The starting design is a 125-residue nanobody aimed at an SGNH family esterase domain-containing protein from Rhizobium etli. Its structures and every binding outcome here are computer predictions, not measurements.

Target: MLAGGNEAVGAGEMIAAYQQLIARARLSGLKTMLCTLLPFEGTNPEFPKGGYYTSAKERIRQQVNHYIRNDADADATMDFDALMRDPARPTRLKPDYDCGDHIHPNDAGYRAMAEAIDLSFLD

Starting nanobody: DVQLVESGGGSVQAGGSLRLSCAASGKIPDILFGGWFRQAPGKEREGVAAGFTDSRTTYYADSVKGRFTVSLDNAENTVYLQMNSLKPEDTALYYCAALIETYDDSGRLTPSKYWGQGTQVTVSS

Structure prediction before any mutation:
Amino acid sequence: MLAGGNEAVGAGEMIAAYQQLIARARLSGLKTMLCTLLPFEGTNPEFPKGGYYTSAKERIRQQVNHYIRNDADADATMDFDALMRDPARPTRLKPDYDCGDHIHPNDAGYRAMAEAIDLSFLD
Amino acid sequence: DVQLVESGGGSVQAGGSLRLSCAASGKIPDILFGGWFRQAPGKEREGVAAGFTDSRTTYYADSVKGRFTVSLDNAENTVYLQMNSLKPEDTALYYCAALIETYDDSGRLTPSKYWGQGTQVTVSS
């Protein structure tokens, strides 16, 4: 949602939504896994004001990812940001996992995510 | 073809330490996610520890937290498990598993999971 969101949604609102979803899932007897938000630099460069990606949105992504990695009361976390980001340019998807639009994984990227979940023992 | 090879297993007295290594062979593979599982006789295989390359995010079974440390060294294509304060209950066959960037016959990137054959760890009282 952050990658699709706009300047009206901040990190605090996203974190509160995660907390509410975790609480609701727990009341329903469901377990939760939270995944870190993928990088999206370079997506939709024709979006007004120099493109969809901004430093403000990146700051929000980092704040939400900090929450997911360190503070969330979920049953498990999966660090898809670490899995999928370009190590040389960590605000971008790894080129080999990018479908070409800098925001959606390709088949190899989705396979990497699926196999990482499969090797996870946290369910 | 990629193979995972475990080493470092053996026998140790309770309270001792061992360090397991798991090296990937073959073409230069990128290990994306790696970890350790174990199976004691008569029990189901269980996850022990796992982590992502270049990430501080690691996962541990409750029974090993504070005693075991997983790490990945992409330069050596090796997954490590440092086991401290070993207990007889840690006795098991330890398997390495890794998600590795490999390619299919047509050259298409197909990240795949691989398992080692296992290395025995025996902890005596």

Numbering runs sequentially along each chain, not by an antibody scheme. CDR2 lies against target residues Thr77 to Leu83, while CDR3 reaches across target Asp96, Tyr97 and the helical stretch from Ala108 to Asp118. Between them, binder Phe33 and Phe37 rest on target Leu119. Each step makes replacements in the running best, initially this design.

The first step pairs p.Thr110Arg with p.Lys113Asp in CDR3, and predicted binding is far lower. Binder Thr110 originally rests on target Arg111, and Lys113 forms a salt bridge with target Asp118. The variant has no reliable pose, but both replacements would bring like charges together, a plausible cause.

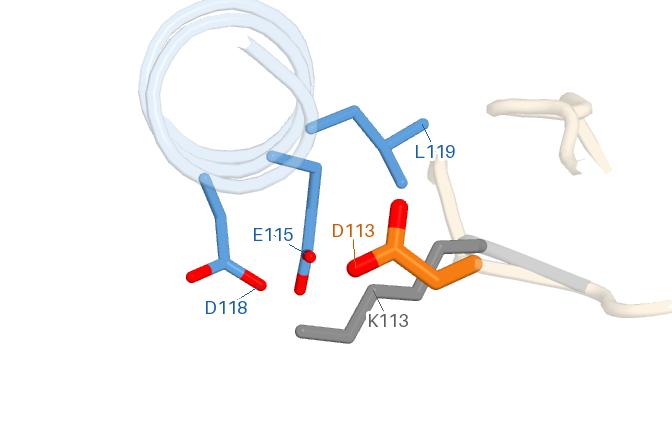
The p.Lys113Asp replacement is overlaid on the earlier pose near target Glu115, Asp118 and Leu119, with the old side chain gray, the new one orange and target residues blue. Dashes in these pictures mark polar contacts in a single prediction; only those that persist from model to model count as bonds in the text.

For the p.Thr57Ile and p.Leu109Asn variant, modelled binding improves greatly. In CDR2, Ile57 gives up a hydrogen bond to target Asp79 but packs against target Arg69, Thr77 and Asp79. In CDR3, Asn109 gains a hydrogen bond to target Asp96 while losing contact with Tyr97 and Ala108. Either could be responsible, and both enter the running best.

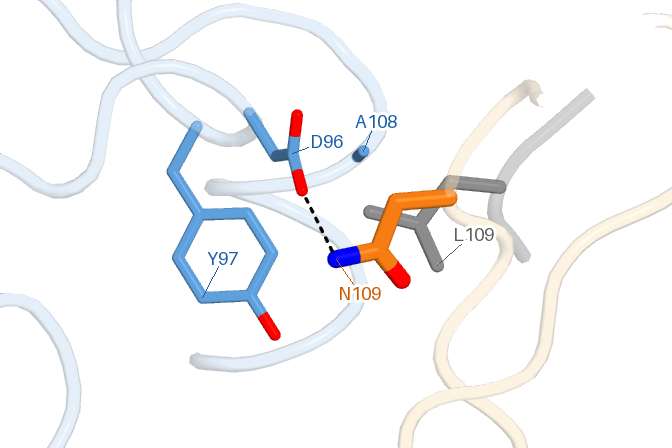
The p.Leu109Asn replacement is shown with target Asp96, Tyr97 and Ala108.

If p.Phe33Leu and p.Pro111Asp are made, binding is expected to be much poorer. Phe33, in CDR1, covers target Leu119 and Ser120, while Pro111, in CDR3, nestles against target Tyr97, Ala108 and Ala112. No dependable pose emerges. Leucine offers less surface, and aspartate may be unwelcome in a largely nonpolar niche.

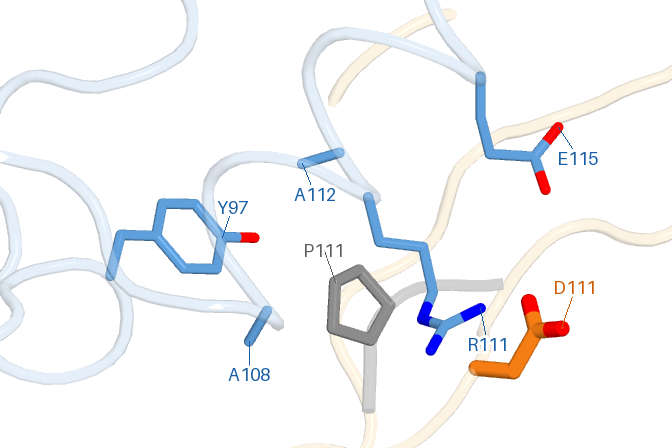
The p.Pro111Asp replacement is overlaid on the earlier pose by target Tyr97, Ala108, Ala112 and Glu115.

For p.Ala50Ile with p.Glu101Leu, computed binding is far lower. Ala50, in CDR2, only grazes target Leu119 and Phe121. Glu101, in CDR3, makes a salt bridge to target Lys94 and a hydrogen bond to Tyr97, and leucine can make neither. Isoleucine may also crowd its site, though the pose is too uncertain to tell.

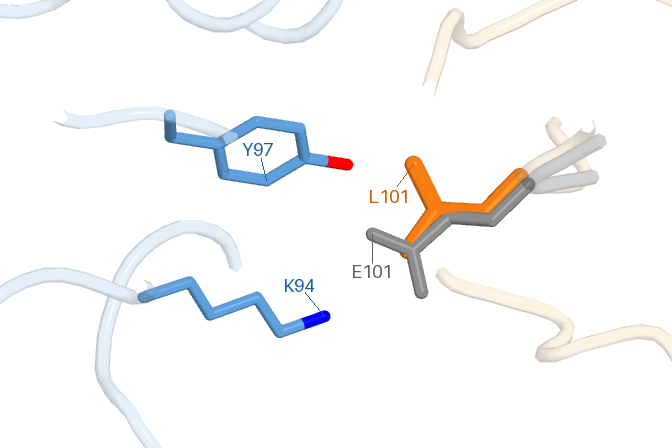
The p.Glu101Leu replacement is shown with target Lys94 and Tyr97.

For the p.Asp54Asn and p.Glu101Gln variant, predicted binding stays about the same. Binder position 54, in CDR2, loses its salt bridge to target Arg85. Gln101 loses the one to target Lys94 but hydrogen-bonds to both Asp96 and Tyr97, while binder Asn109 drops its own bond to Asp96. Gains and losses may cancel, and the running best stands.

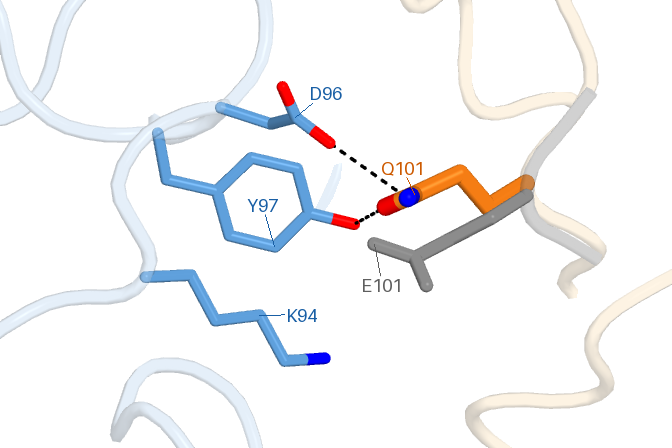
The p.Glu101Gln replacement is shown with target Lys94, Asp96 and Tyr97.

If p.Ala50Leu is made alone, binding is expected to be poorer. Leucine reaches target Ser120 and Phe121 more fully than alanine does, but binder Tyr59 loses its packing on target Ser120 and Leu122. Filling this space seems to cost a neighbor its better fit, so Ala50 stays.

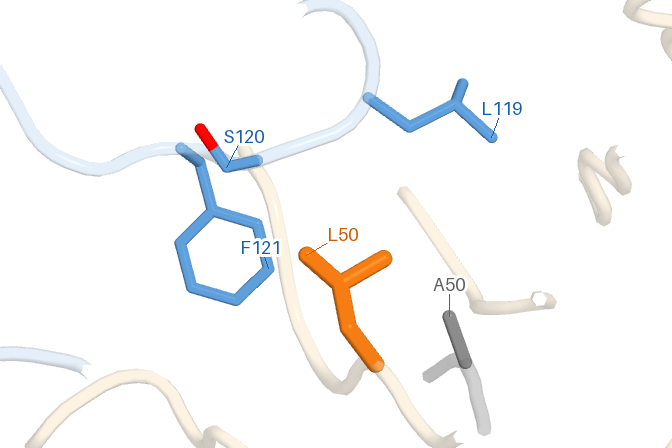
The p.Ala50Leu replacement is shown with target Leu119, Ser120 and Phe121.

For p.Phe33Leu with p.Glu101Tyr, modelled binding is much lower, with no trustworthy pose. The binder gives up its ring over target Leu119 and Ser120, and swaps the charged partner of target Lys94 for a bulky aromatic. Leu33 has now featured in two large losses, but never alone.

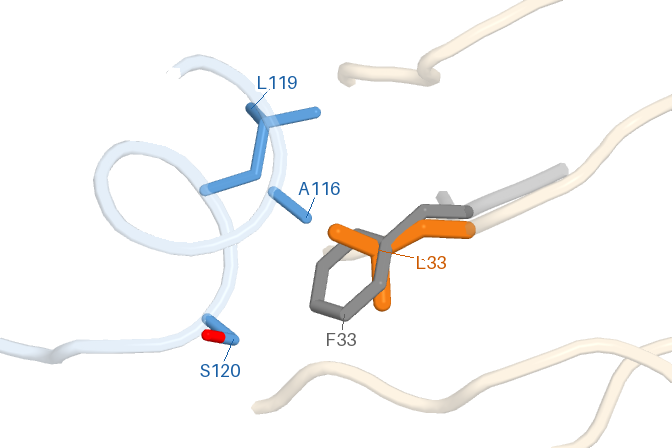
The p.Phe33Leu replacement is shown with target Ala116, Leu119 and Ser120.

For the p.Ser55Asn and p.Ala98Ile variant, predicted binding deteriorates sharply. Ser55, in CDR2, hydrogen-bonds to target Asp79 at close range, and Ala98, in CDR3, just brushes target Leu119. Both replacements add bulk where room may be scarce, but without a settled pose that remains a guess.

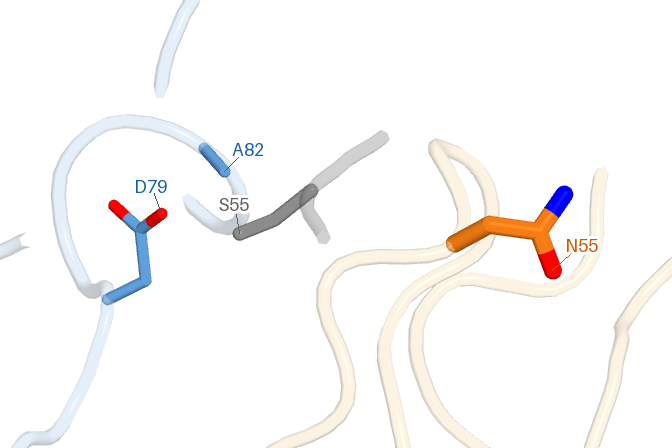
The p.Ser55Asn replacement is overlaid on the earlier pose beside target Asp79 and Ala82.

If p.Asn109Asp is made, binding is expected to be poorer. The shape hardly changes, but an amide that donates a hydrogen bond to target Asp96 becomes a negative charge beside it. Repulsion is the likely explanation, and binder Pro111 also slips off target Ala108. The running best keeps Asn109.

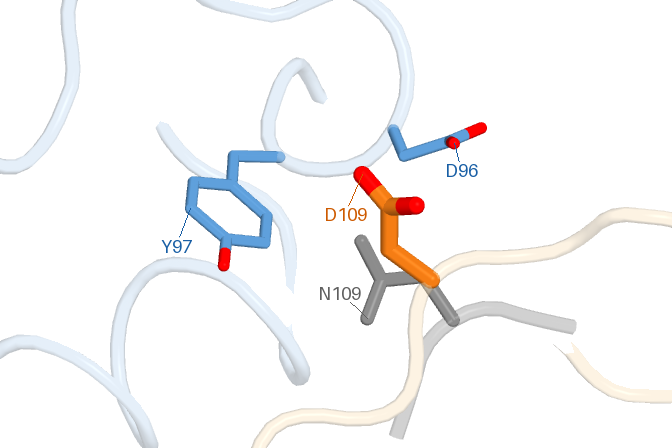
The p.Asn109Asp replacement is shown with target Asp96 and Tyr97.

For p.Phe52Tyr in CDR2, computed binding is higher. Phenylalanine packs on target Met78, Asp79 and Leu83. Tyrosine keeps only the Asp79 packing but adds a hydrogen bond to that residue's backbone. The new hydroxyl apparently anchors the ring well enough to outweigh the lost contacts, and Tyr52 joins the running best.

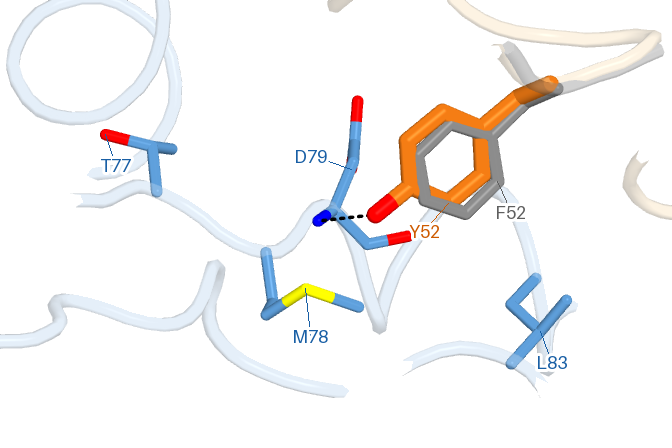
The p.Phe52Tyr replacement is shown with target Thr77, Met78, Asp79 and Leu83.

For the p.Arg108Tyr variant, predicted binding deteriorates badly, and no convincing pose remains. Binder Arg108 has no consistent contact with the target, so the interface does not explain this. It might help shape CDR3, or complement this acidic surface from a distance.

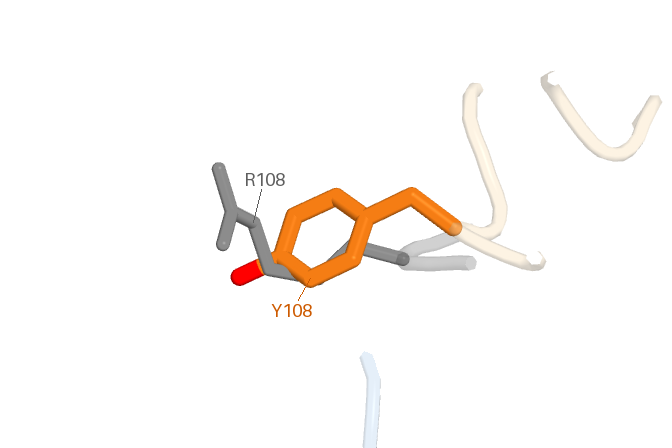
The p.Arg108Tyr replacement is shown, with no target residue close enough to draw.

If p.Tyr52Phe and p.Pro111Glu are made, binding is expected to be far poorer. Phe52 regains its old packing but forfeits the backbone hydrogen bond. Glu111 loses proline's contacts with target Tyr97 and Ala108 and sits near the like charge of target Glu115. Binder Glu101 also loses its bond to target Tyr97 and ends up near Asp96. The drop exceeds the earlier gain from Tyr52, suggesting that Glu111 adds harm of its own.

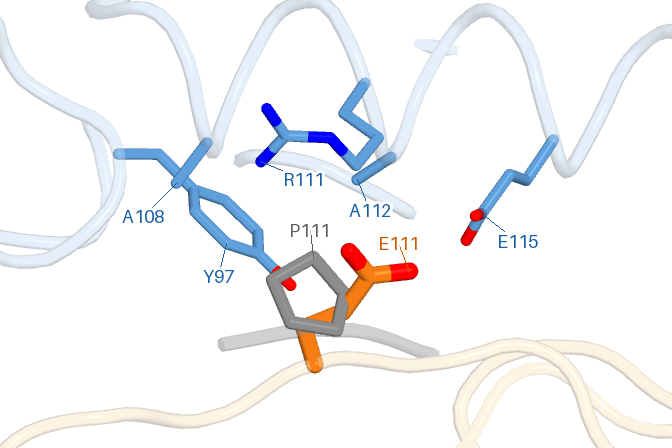
The p.Pro111Glu replacement is shown with target Tyr97, Ala108, Ala112 and Glu115.

For p.Tyr59Ile with p.Leu99Ile, modelled binding is far lower, and the pose is unresolved. Tyr59, in CDR2, hydrogen-bonds to the backbone of target Thr77 and spans target Met78, Ser120, Phe121 and Leu122. Isoleucine lacks both its reach and its hydroxyl. Moving the side-chain branch at CDR3 position 99 may also spoil packing on target Ala112 and Glu115.

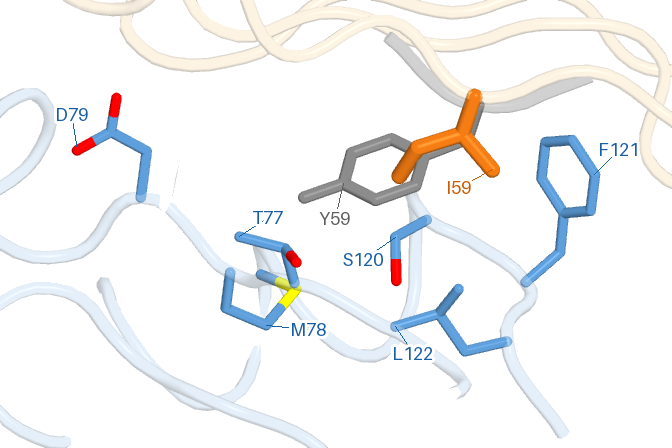
The p.Tyr59Ile replacement is overlaid on the earlier pose by target Thr77, Met78 and Ser120 to Leu122.

For the p.Glu101Gln and p.Asn109Leu variant, predicted binding improves. Gln101 keeps the hydrogen bond to target Tyr97 without the salt bridge to Lys94. The restored Leu109 packs on target Asp96, as Asn109 does by this stage, and adds a backbone hydrogen bond to it. Shedding a negative charge near Asp96 may help, though the two effects cannot be separated. Both are carried forward.

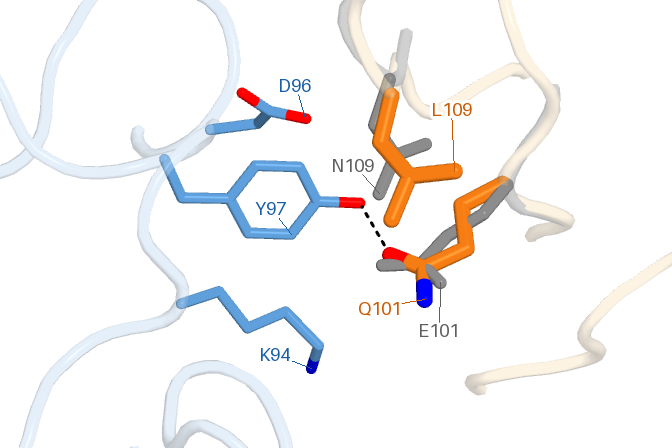
The p.Asn109Leu and p.Glu101Gln replacements are shown with target Lys94, Asp96 and Tyr97.

If p.Asp54Trp and p.Leu109Val are made, binding is expected to be much poorer, with no credible pose. Tryptophan removes the salt bridge to target Arg85 and adds considerable bulk, while the shorter valine may fit less well against target Asp96. Neither is kept.

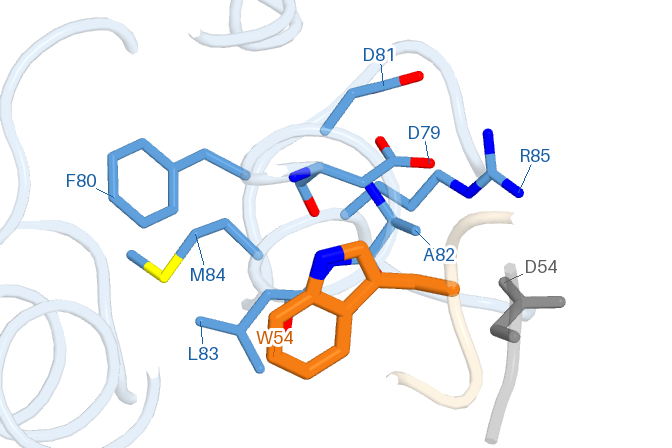
The p.Asp54Trp replacement is overlaid on the earlier pose beside target Asp79 to Arg85.

The best design overall carries p.Phe52Tyr, p.Thr57Ile and p.Glu101Gln, with position 109 back at leucine. Its interface is confidently modelled, and its predicted binding is far better than the starting design's.

Final nanobody: DVQLVESGGGSVQAGGSLRLSCAASGKIPDILFGGWFRQAPGKEREGVAAGYTDSRITYYADSVKGRFTVSLDNAENTVYLQMNSLKPEDTALYYCAALIQTYDDSGRLTPSKYWGQGTQVTVSS

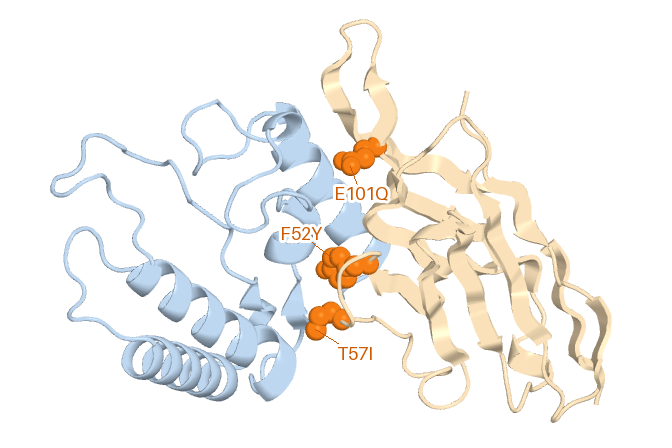
The final complex is shown with the target pale blue, the binder pale orange and the side chains that differ from the start as orange spheres.

Against this target, the predictions favor CDR2 tyrosines at 52 and 59 that hydrogen-bond to the backbone of target Asp79 and Thr77. Alongside them go a nonpolar Ile57 against target Arg69 and Asp79, a small Ser55 bonded to Asp79, and Asp54 facing target Arg85. Binder Phe33 and Phe37 supply rings for the patch from target Leu119 to Phe121, where nearby binder position 50 is best left small.

In CDR3, the predictions favor a hydrogen-bonding Gln101 at target Tyr97, leucine or asparagine at 109 beside target Asp96, Leu99 and Pro111 against target Ala112, and a positive Lys113 facing target Glu115 and Asp118. They argue against acidic side chains at binder positions 109, 111 and 113, most directly at 109, the only one of these tested alone. They also warn against tyrosine in place of binder Arg108, even though that arginine makes no steady contact with the target.